Side-chain replacements in a minibinder against NusB

The target was NusB from Mycoplasmatota, a bacterial transcription termination protein, and the sequence used may represent a single domain of it. Its binding site was a largely helical surface on which aromatic and aliphatic side chains were bordered by loops carrying acidic residues. Every effect on binding reported here, like every structure, was computed rather than measured.

Target sequence: MKVKSQRDLRIEIINVIYAAELLNEQINLSDLFNADNDLSNKQFKILENIKSNYDFYKKIIESFLKETWQWNRISPLHRAIMLNATNEFMSQIPPRIVINEAIEITKIYFDDHTYKMINAILESIYKYLINIEVLSRKF

Starting minibinder, 82 residues: PSEEEFEKIAKELLELAEKSKEKDEKFEVNDKFFRLVTSILKAGFYKLALRVYEEYAEKAPEINKMPVFKNLYPKIKRANAQ

Backbone model:
């Protein structure tokens, strides 16, 4: 049995969010639970938290978009990457890991330079969360 | 949309997939195709969903590696096995 990397586990979570964003629907945990998949209990808990905090994470991300990047014009996969990364910040995963993983996943799917925008947005989100004292500077 | 309208849109997306050179262009077309096939399946046009999926996957084989499509394809096959 092949052991999945942490990046593979992130990609699985991101792809659940991505399917929901593609369809303009909320994450459907009941459909996932009933589906034939290999998601762990930990991954289900992560997805539940993202679903519960969706509007909050979207609002944070939107506040750091440049005028040329509007939520509805951002691809569903870029949105999923940023939603997962924001949840990882809120889960106190080290920011260098969160941002590096989001950039590397973006590069897997996109040959453009959008990973630079992802990097800038996520850095701004982290600084904001520190400045409003939601997160500590342990990292 | 009618079955004929779905088929027309699928042919248009297949042409776009063939013309797309960059990975990001291909990804945008693949996103549209995912939405289309999901809509076809929800509308109950199961034979059409299977046919257009397999035709598209021949021209855009990268979807075979994408988890959203890996999850969708068995659903289409199960719908057609009934």
């Amino acid at each position: 049995m092949k052991v999945k990397s942490q990046r593979d586990l992130r990609i699985e979570i991101i792809n659940v969010i991505y399917a929901a964003e593609l369809l303009n629907e909320q994450i459907n945990l009941s459909d996932l639970f009933n589906a034939d998949n290999d998601l762990s209990n930990k991954q289900f808990k992560i997805l539940e938290n993202i679903k519960s905090n969706y509007d909050f994470y979207k609002k944070i991300i939107e506040s750091f978009l440049k005028e040329t990047w509007q939520w509805n014009r951002i691809s569903p996969l870029h949105r999923a990457i940023m939603l997962n990364a924001t949840n990882e910040f809120m889960s106190q995963i080290p920011p260098r890991i969160v941002i590096n993983e989001a950039i590397e996943i973006t590069k897997i799917y996109f040959d453009d330079h959008t990973y630079k925008m992802i990097n800038a947005i996520l850095e701004s989100i982290y600084k904001y969360l520190i400045n409003i004292e939601v997160l500590s500077r342990k990292f | 949309p009618s079955e004929e309208e779905f088929e027309k849109i699928a042919k248009e997306l297949l042409e776009l997939a063939e013309k797309s050179k960059e990975k990001d262009e291909k990804f945008e077309v693949n996103d549209k195709f995912f939405r289309l096939v999901t809509s076809i399946l929800k509308a109950g046009f199961y034979k059409l969903a299977l046919r257009v999926y397999e035709e598209y996957a021949e021209k855009a084989p990268e979807i075979n590696k994408m988890p959203v499509f890996k999850n969708l394809y068995p659903k289409i096959k199960r719908a057609n096995a009934q």

The binder faced the site mainly with helices 2 and 5. Each variant was made from the working design, meaning the best one up to that point, and compared with it. All replacements were in the binder.

Phe34→Val, in helix 2, was predicted to weaken binding. The phenylalanine had rested against Leu22 and Leu23 of the target, whereas the valine variant could not be placed reliably. A short, branched side chain probably could not cover these leucines as a ring did.

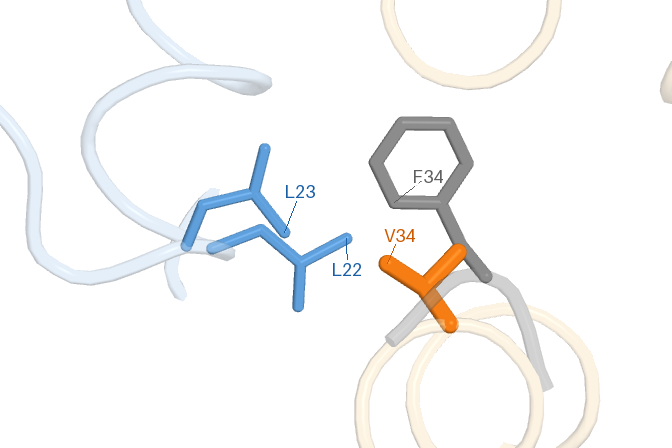
Phe34→Val beside target Leu22 and Leu23, with the old side chain in gray, the new one in orange and target residues in blue. Here and below, any dashes link polar atoms that lie close in one sampled model; only those that persist from model to model count as bonds in the text.

Phe34→Asp also scored below the working design. No dependable bound arrangement emerged, but a likely cost was the exchange of a large nonpolar ring for a carboxylate, which the target's leucines could not compensate for losing its surrounding water.

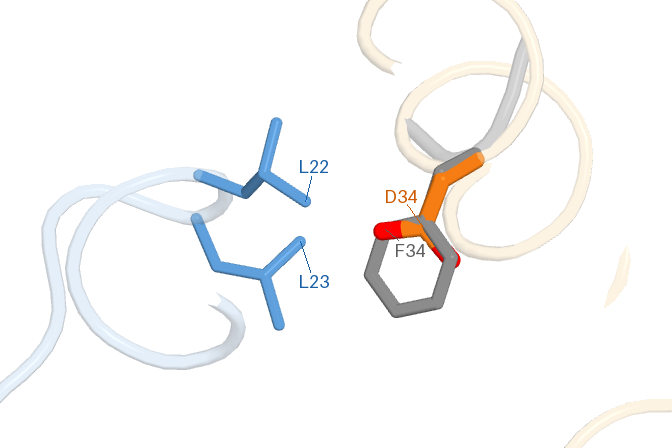
Phe34→Asp, laid onto the earlier design's pose, with target Leu22 and Leu23.

With Lys23→Tyr + Val68→Ser, computed binding went down. In helix 2, Lys23 had formed a salt bridge with target Asp111 and a hydrogen bond to the backbone of Ile108. In helix 5, Val68 had lain against target Tyr18 and Ala19. The variant's placement was uncertain, and the loss of the charge could not be separated from that of the nonpolar side chain.

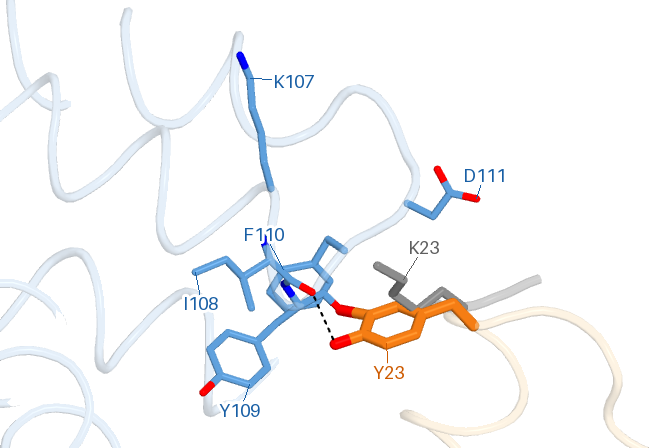
Lys23→Tyr beside the target segment from Lys107 to Asp111.

Lys23→Arg left computed binding about level and was not adopted. Arginine kept the salt bridge to target Asp111, touched Tyr109 and hydrogen-bonded to the backbone of Phe110 instead of Ile108. Elsewhere, binder Lys75 lost its salt bridge to target Asp31. Either long, basic side chain appeared acceptable at position 23.

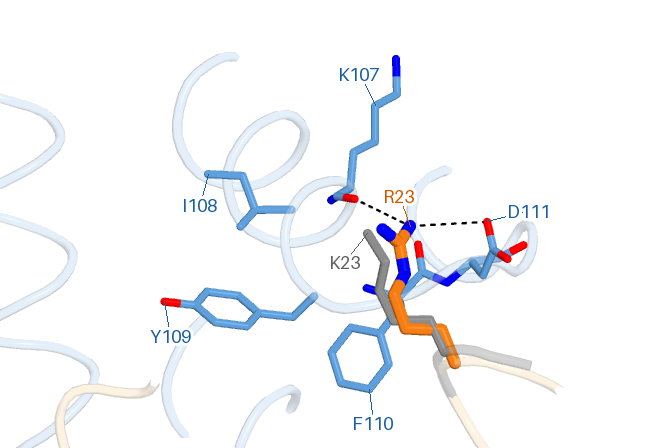
Lys23→Arg with target Ile108, Tyr109, Phe110 and Asp111.

The predicted effect of Arg35→Met, in helix 2, was negative. Arginine had leaned on target Leu22 and donated a hydrogen bond to its backbone, which a methionine side chain cannot do. That bond may have mattered in this particular background, although the variant's model was too uncertain to confirm it.

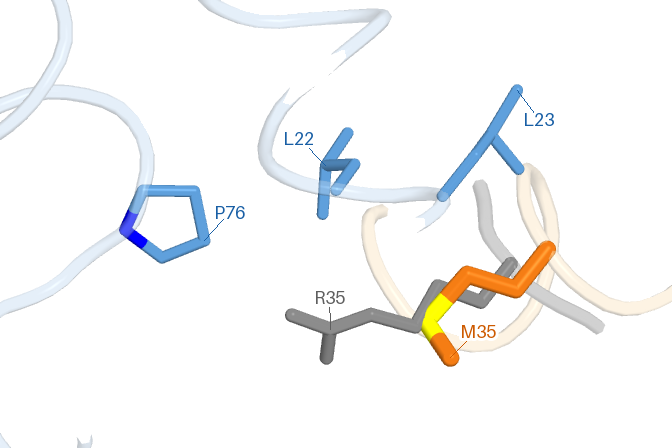
Arg35→Met near target Leu22, Leu23 and Pro76.

Pro74→Lys, in helix 5, was predicted to strengthen binding and entered the working design. Proline had made no lasting contact, while lysine reached Asp36 in a target loop and hydrogen-bonded to its backbone. Binder Val68 also gained a backbone hydrogen bond to target Asn15. A flexible, positive side chain plausibly suited this acidic loop, and removing a proline may have helped the helix settle.

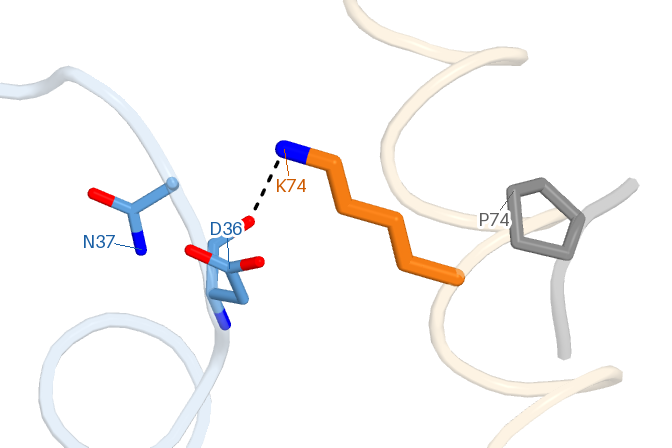
Pro74→Lys beside target Asp36 and Asn37.

Lys23→Thr + Asp31→Ala scored far below the new working design. The binder's Asp31, in helix 2, had hydrogen-bonded to target Tyr18 while lying against that ring and Leu22. Alanine could not make this bond, and threonine lacked the reach and charge with which Lys23 had engaged target Asp111. No credible complex was obtained, and the pair did not reveal how the loss was shared.

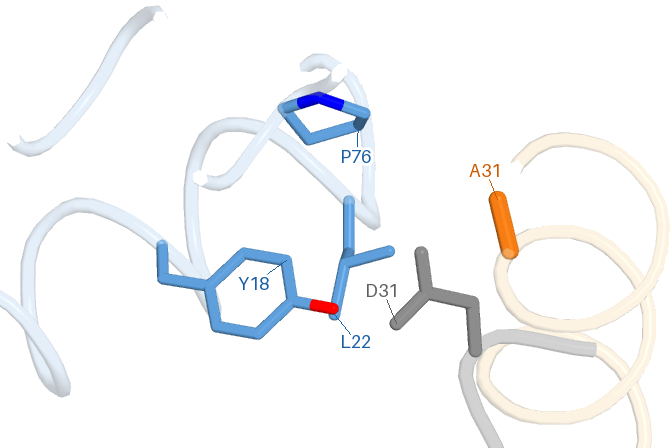
Asp31→Ala with target Tyr18, Leu22 and Pro76.

Asp31→Phe made the modelled interaction much weaker. The binder had no well-defined position on the target, so the cause could only be inferred. Although phenylalanine might seem a good neighbour for target Tyr18 and Leu22, it removed a hydrogen-bond acceptor and added bulk where there may have been little room.

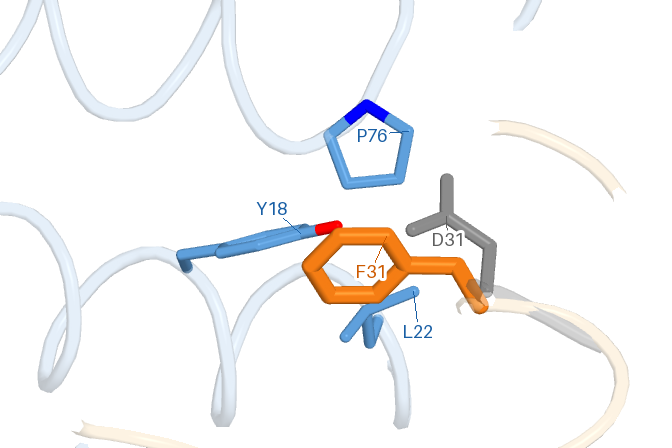
Asp31→Phe, superimposed on the earlier design's pose, with target Tyr18, Leu22 and Pro76.

Computed binding went down with Pro67→Lys, in helix 5. Proline had sat against target Asn15, and lysine instead formed a salt bridge with target Asp38. Meanwhile, binder Phe27 lost contact with target Tyr18 and Phe110, and binder Val68 lost its backbone bond to Asn15. The new ion pair apparently did not repay the disturbed fit.

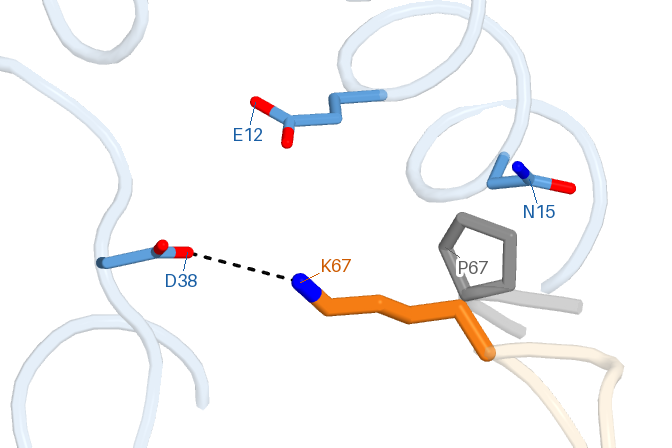
Pro67→Lys among target Glu12, Asn15 and Asp38.

Pro67→Ile had a strongly negative predicted effect. Isoleucine still touched target Asn15, and binder Met66 gained contact with target Tyr18, but the salt bridge from binder Lys23 to target Asp111 disappeared. These changes hardly explained so large a drop. Together, the replacements at position 67 suggested that proline's compact shape or backbone restraint mattered.

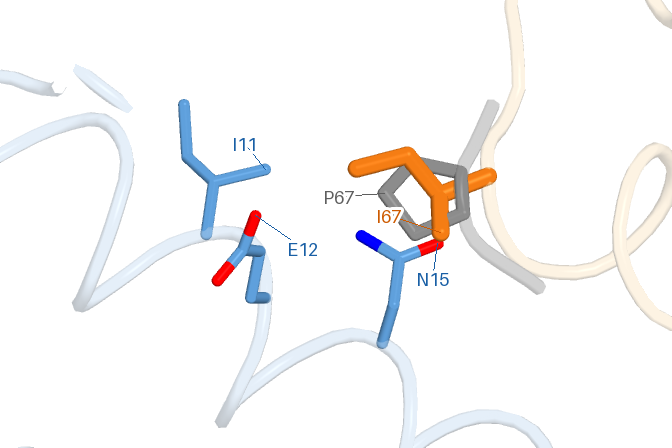
Pro67→Ile with target Ile11, Glu12 and Asn15.

Arg35→Met, now made in the presence of Lys74, raised computed binding and was carried forward. The hydrogen bond to the backbone of target Leu22 was lost, and methionine only grazed Leu22 and Leu23, so the contacts did not account for the gain. The same replacement had scored below the starting design, which indicated that its effect depended on the rest of the binder.

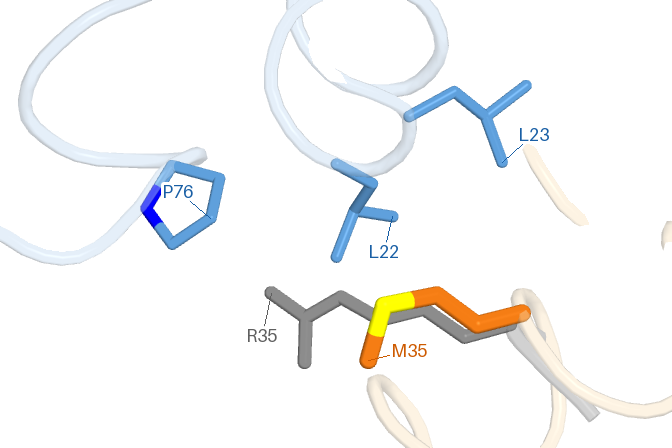
Arg35→Met beside target Leu22, Leu23 and Pro76.

Phe34→Tyr made no appreciable difference to the modelled interaction, and phenylalanine was retained. Both rings lay against target Ala19, Leu22 and Leu23. Set beside the valine and aspartate results, this suggested that the patch needed a broad aromatic surface and tolerated an added hydroxyl.

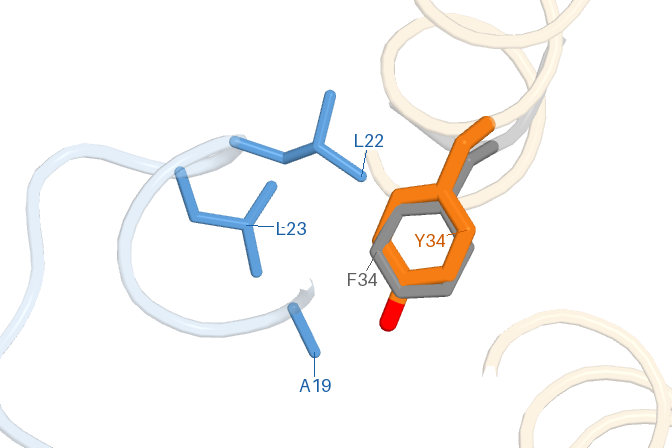
Phe34→Tyr against target Ala19, Leu22 and Leu23.

Glu22→Thr + Met35→Val scored above the working design, and both replacements were kept. Binder position 22, in a loop, made no persistent target contact before or after. Valine settled against target Leu22, which methionine had merely brushed. Closer nonpolar packing was a plausible explanation, but removing a negative charge near an acidic target surface might also have helped, and neither replacement was tested alone.

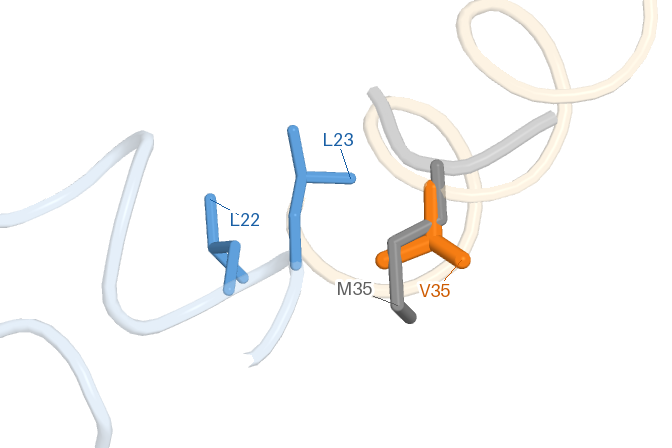
Met35→Val with target Leu22 and Leu23.

The modelled interaction got stronger with Phe27→Ile, in helix 2, which joined the working design. Phenylalanine had touched target Tyr18, Leu77, Tyr109 and Phe110, whereas isoleucine kept only Tyr109 and Phe110. Nearby, binder Lys23 gained a hydrogen bond to the backbone of target Lys107 and another, through its own backbone, to Asp111. The smaller side chain may have let this end of the helix sit more favorably, despite touching less of the target itself.

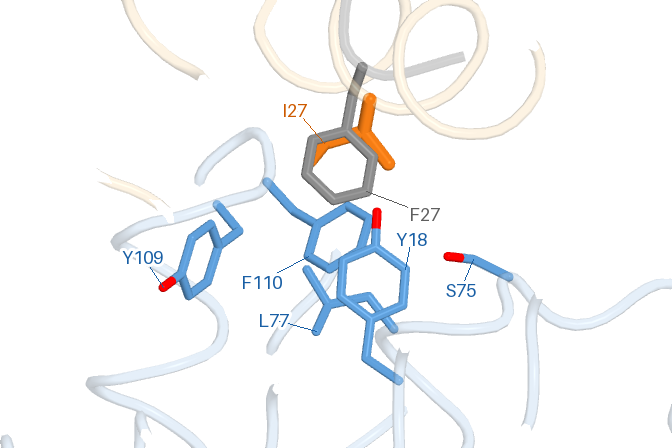
Phe27→Ile among target Tyr18, Leu77, Tyr109 and Phe110.

The predicted effect of Asp24→Arg, in helix 2, was roughly neutral, so aspartate stayed. Aspartate had hydrogen-bonded to the backbone of target Asp111, at the price of bringing like charges together. Arginine touched target Phe110, formed a salt bridge with Asp112 and bonded to Asp111 through its own backbone. However, binder Lys23 lost its bond to target Lys107, and the gains and losses may have cancelled.

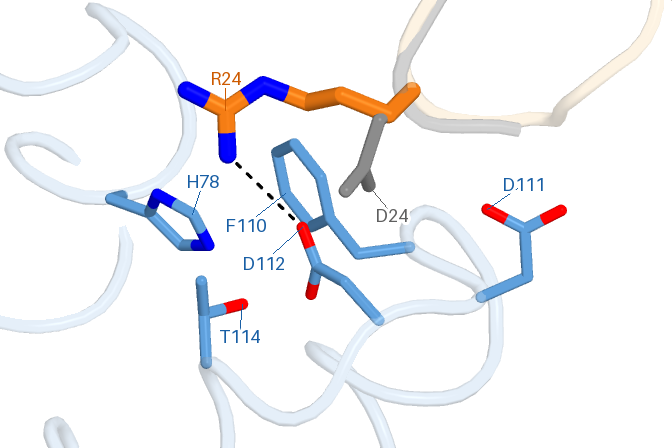
Asp24→Arg near target Phe110, Asp111 and Asp112.

Lys23→Gln + Lys75→Glu was predicted to weaken binding. Glutamine still touched target Phe110 but gave up lysine's contact with Tyr109 and its hydrogen bonds to Lys107 and Asp111. In helix 5, the charge reversal at position 75 removed the salt bridge to target Asp31 and left no stable contact. Binder Met66 gained contact with target Tyr18. Both replacements made the binder less positive opposite acidic residues, and either could have caused the decline.

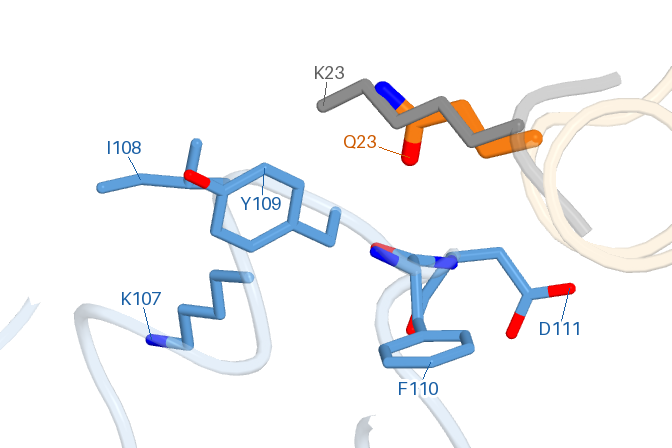
Lys23→Gln with target Lys107, Tyr109, Phe110 and Asp111.

Computed binding fell sharply with Val68→Tyr. Tyrosine kept valine's contacts with target Asn15, Tyr18 and Ala19, extended to Leu22 and hydrogen-bonded to Tyr18. Yet the backbone bond to Asn15 was lost, binder Met66 parted from target Tyr109, and binder Pro67 parted from target Ile11. The large ring probably displaced its neighbours, gaining local contacts at the expense of the surrounding fit.

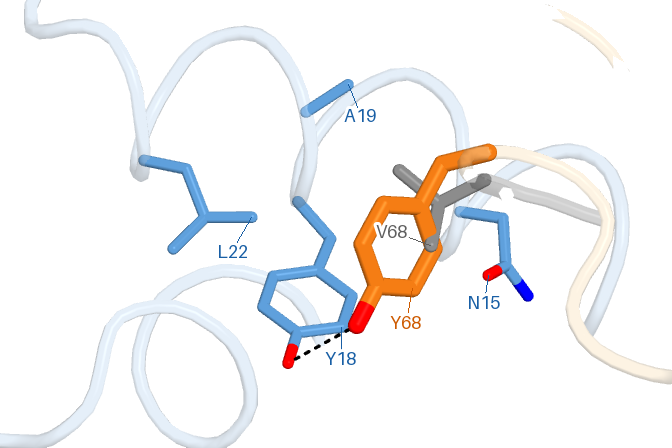
Val68→Tyr among target Asn15, Tyr18, Ala19 and Leu22.

Asp31→Ala, this time alone, scored below the working design. Alanine lost the hydrogen bond to target Tyr18 and made only glancing contact with Tyr18 and Leu22. Along with the phenylalanine result, this supported a need for a small hydrogen-bond acceptor at binder position 31.

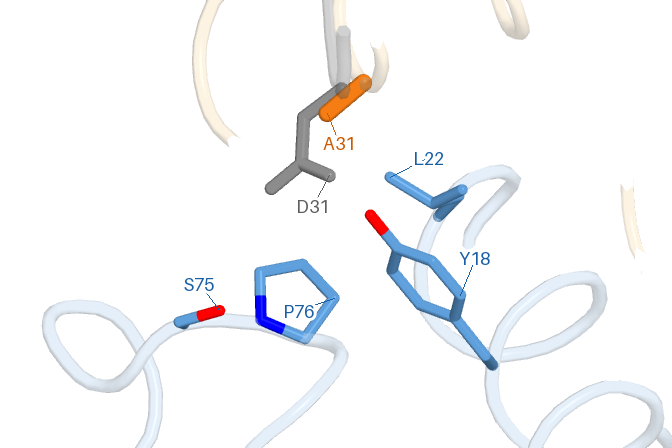
Asp31→Ala beside target Tyr18, Leu22, Ser75 and Pro76.

The best design of the series carried Glu22→Thr + Phe27→Ile + Arg35→Val + Pro74→Lys. It scored far above the starting design, and its interface was predicted with confidence.

Final sequence: PSEEEFEKIAKELLELAEKSKTKDEKIEVNDKFFVLVTSILKAGFYKLALRVYEEYAEKAPEINKMPVFKNLYKKIKRANAQ

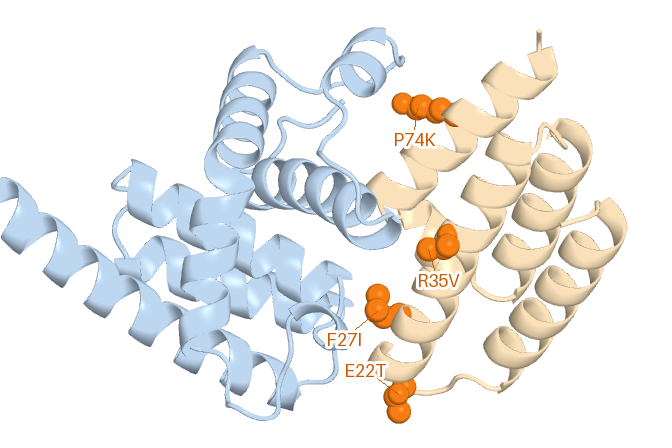
The whole final complex, with the target in pale blue, the binder in pale orange and the side chains that differ from the start as orange spheres.

Overall, the predictions favored a binder fitted closely to the target helix bearing Tyr18, Ala19, Leu22 and Leu23. On binder helix 2, this meant an aromatic ring at position 34, rather than a small or acidic side chain, and aspartate at position 31 to accept a hydrogen bond from target Tyr18. Isoleucine was preferred to phenylalanine at position 27, against target Tyr109 and Phe110. Valine at position 35 suited target Leu22, although it was assessed only together with binder Thr22. On helix 5, the predictions favored keeping the compact Pro67 and Val68 near target Asn15.

Around this centre, they favored basic binder side chains facing the acidic rim: lysine or arginine at position 23 near target Asp111, and lysine at position 74 near target Asp36. Binder Lys75 paired with target Asp31 but was never varied alone, while the contacts of binder Thr38 with target Leu23 and of binder Lys42 with target Glu25 went untested. The predictions argued against alanine or phenylalanine at position 31 and against larger side chains at positions 67 and 68, even when these offered a new salt bridge or hydrogen bond.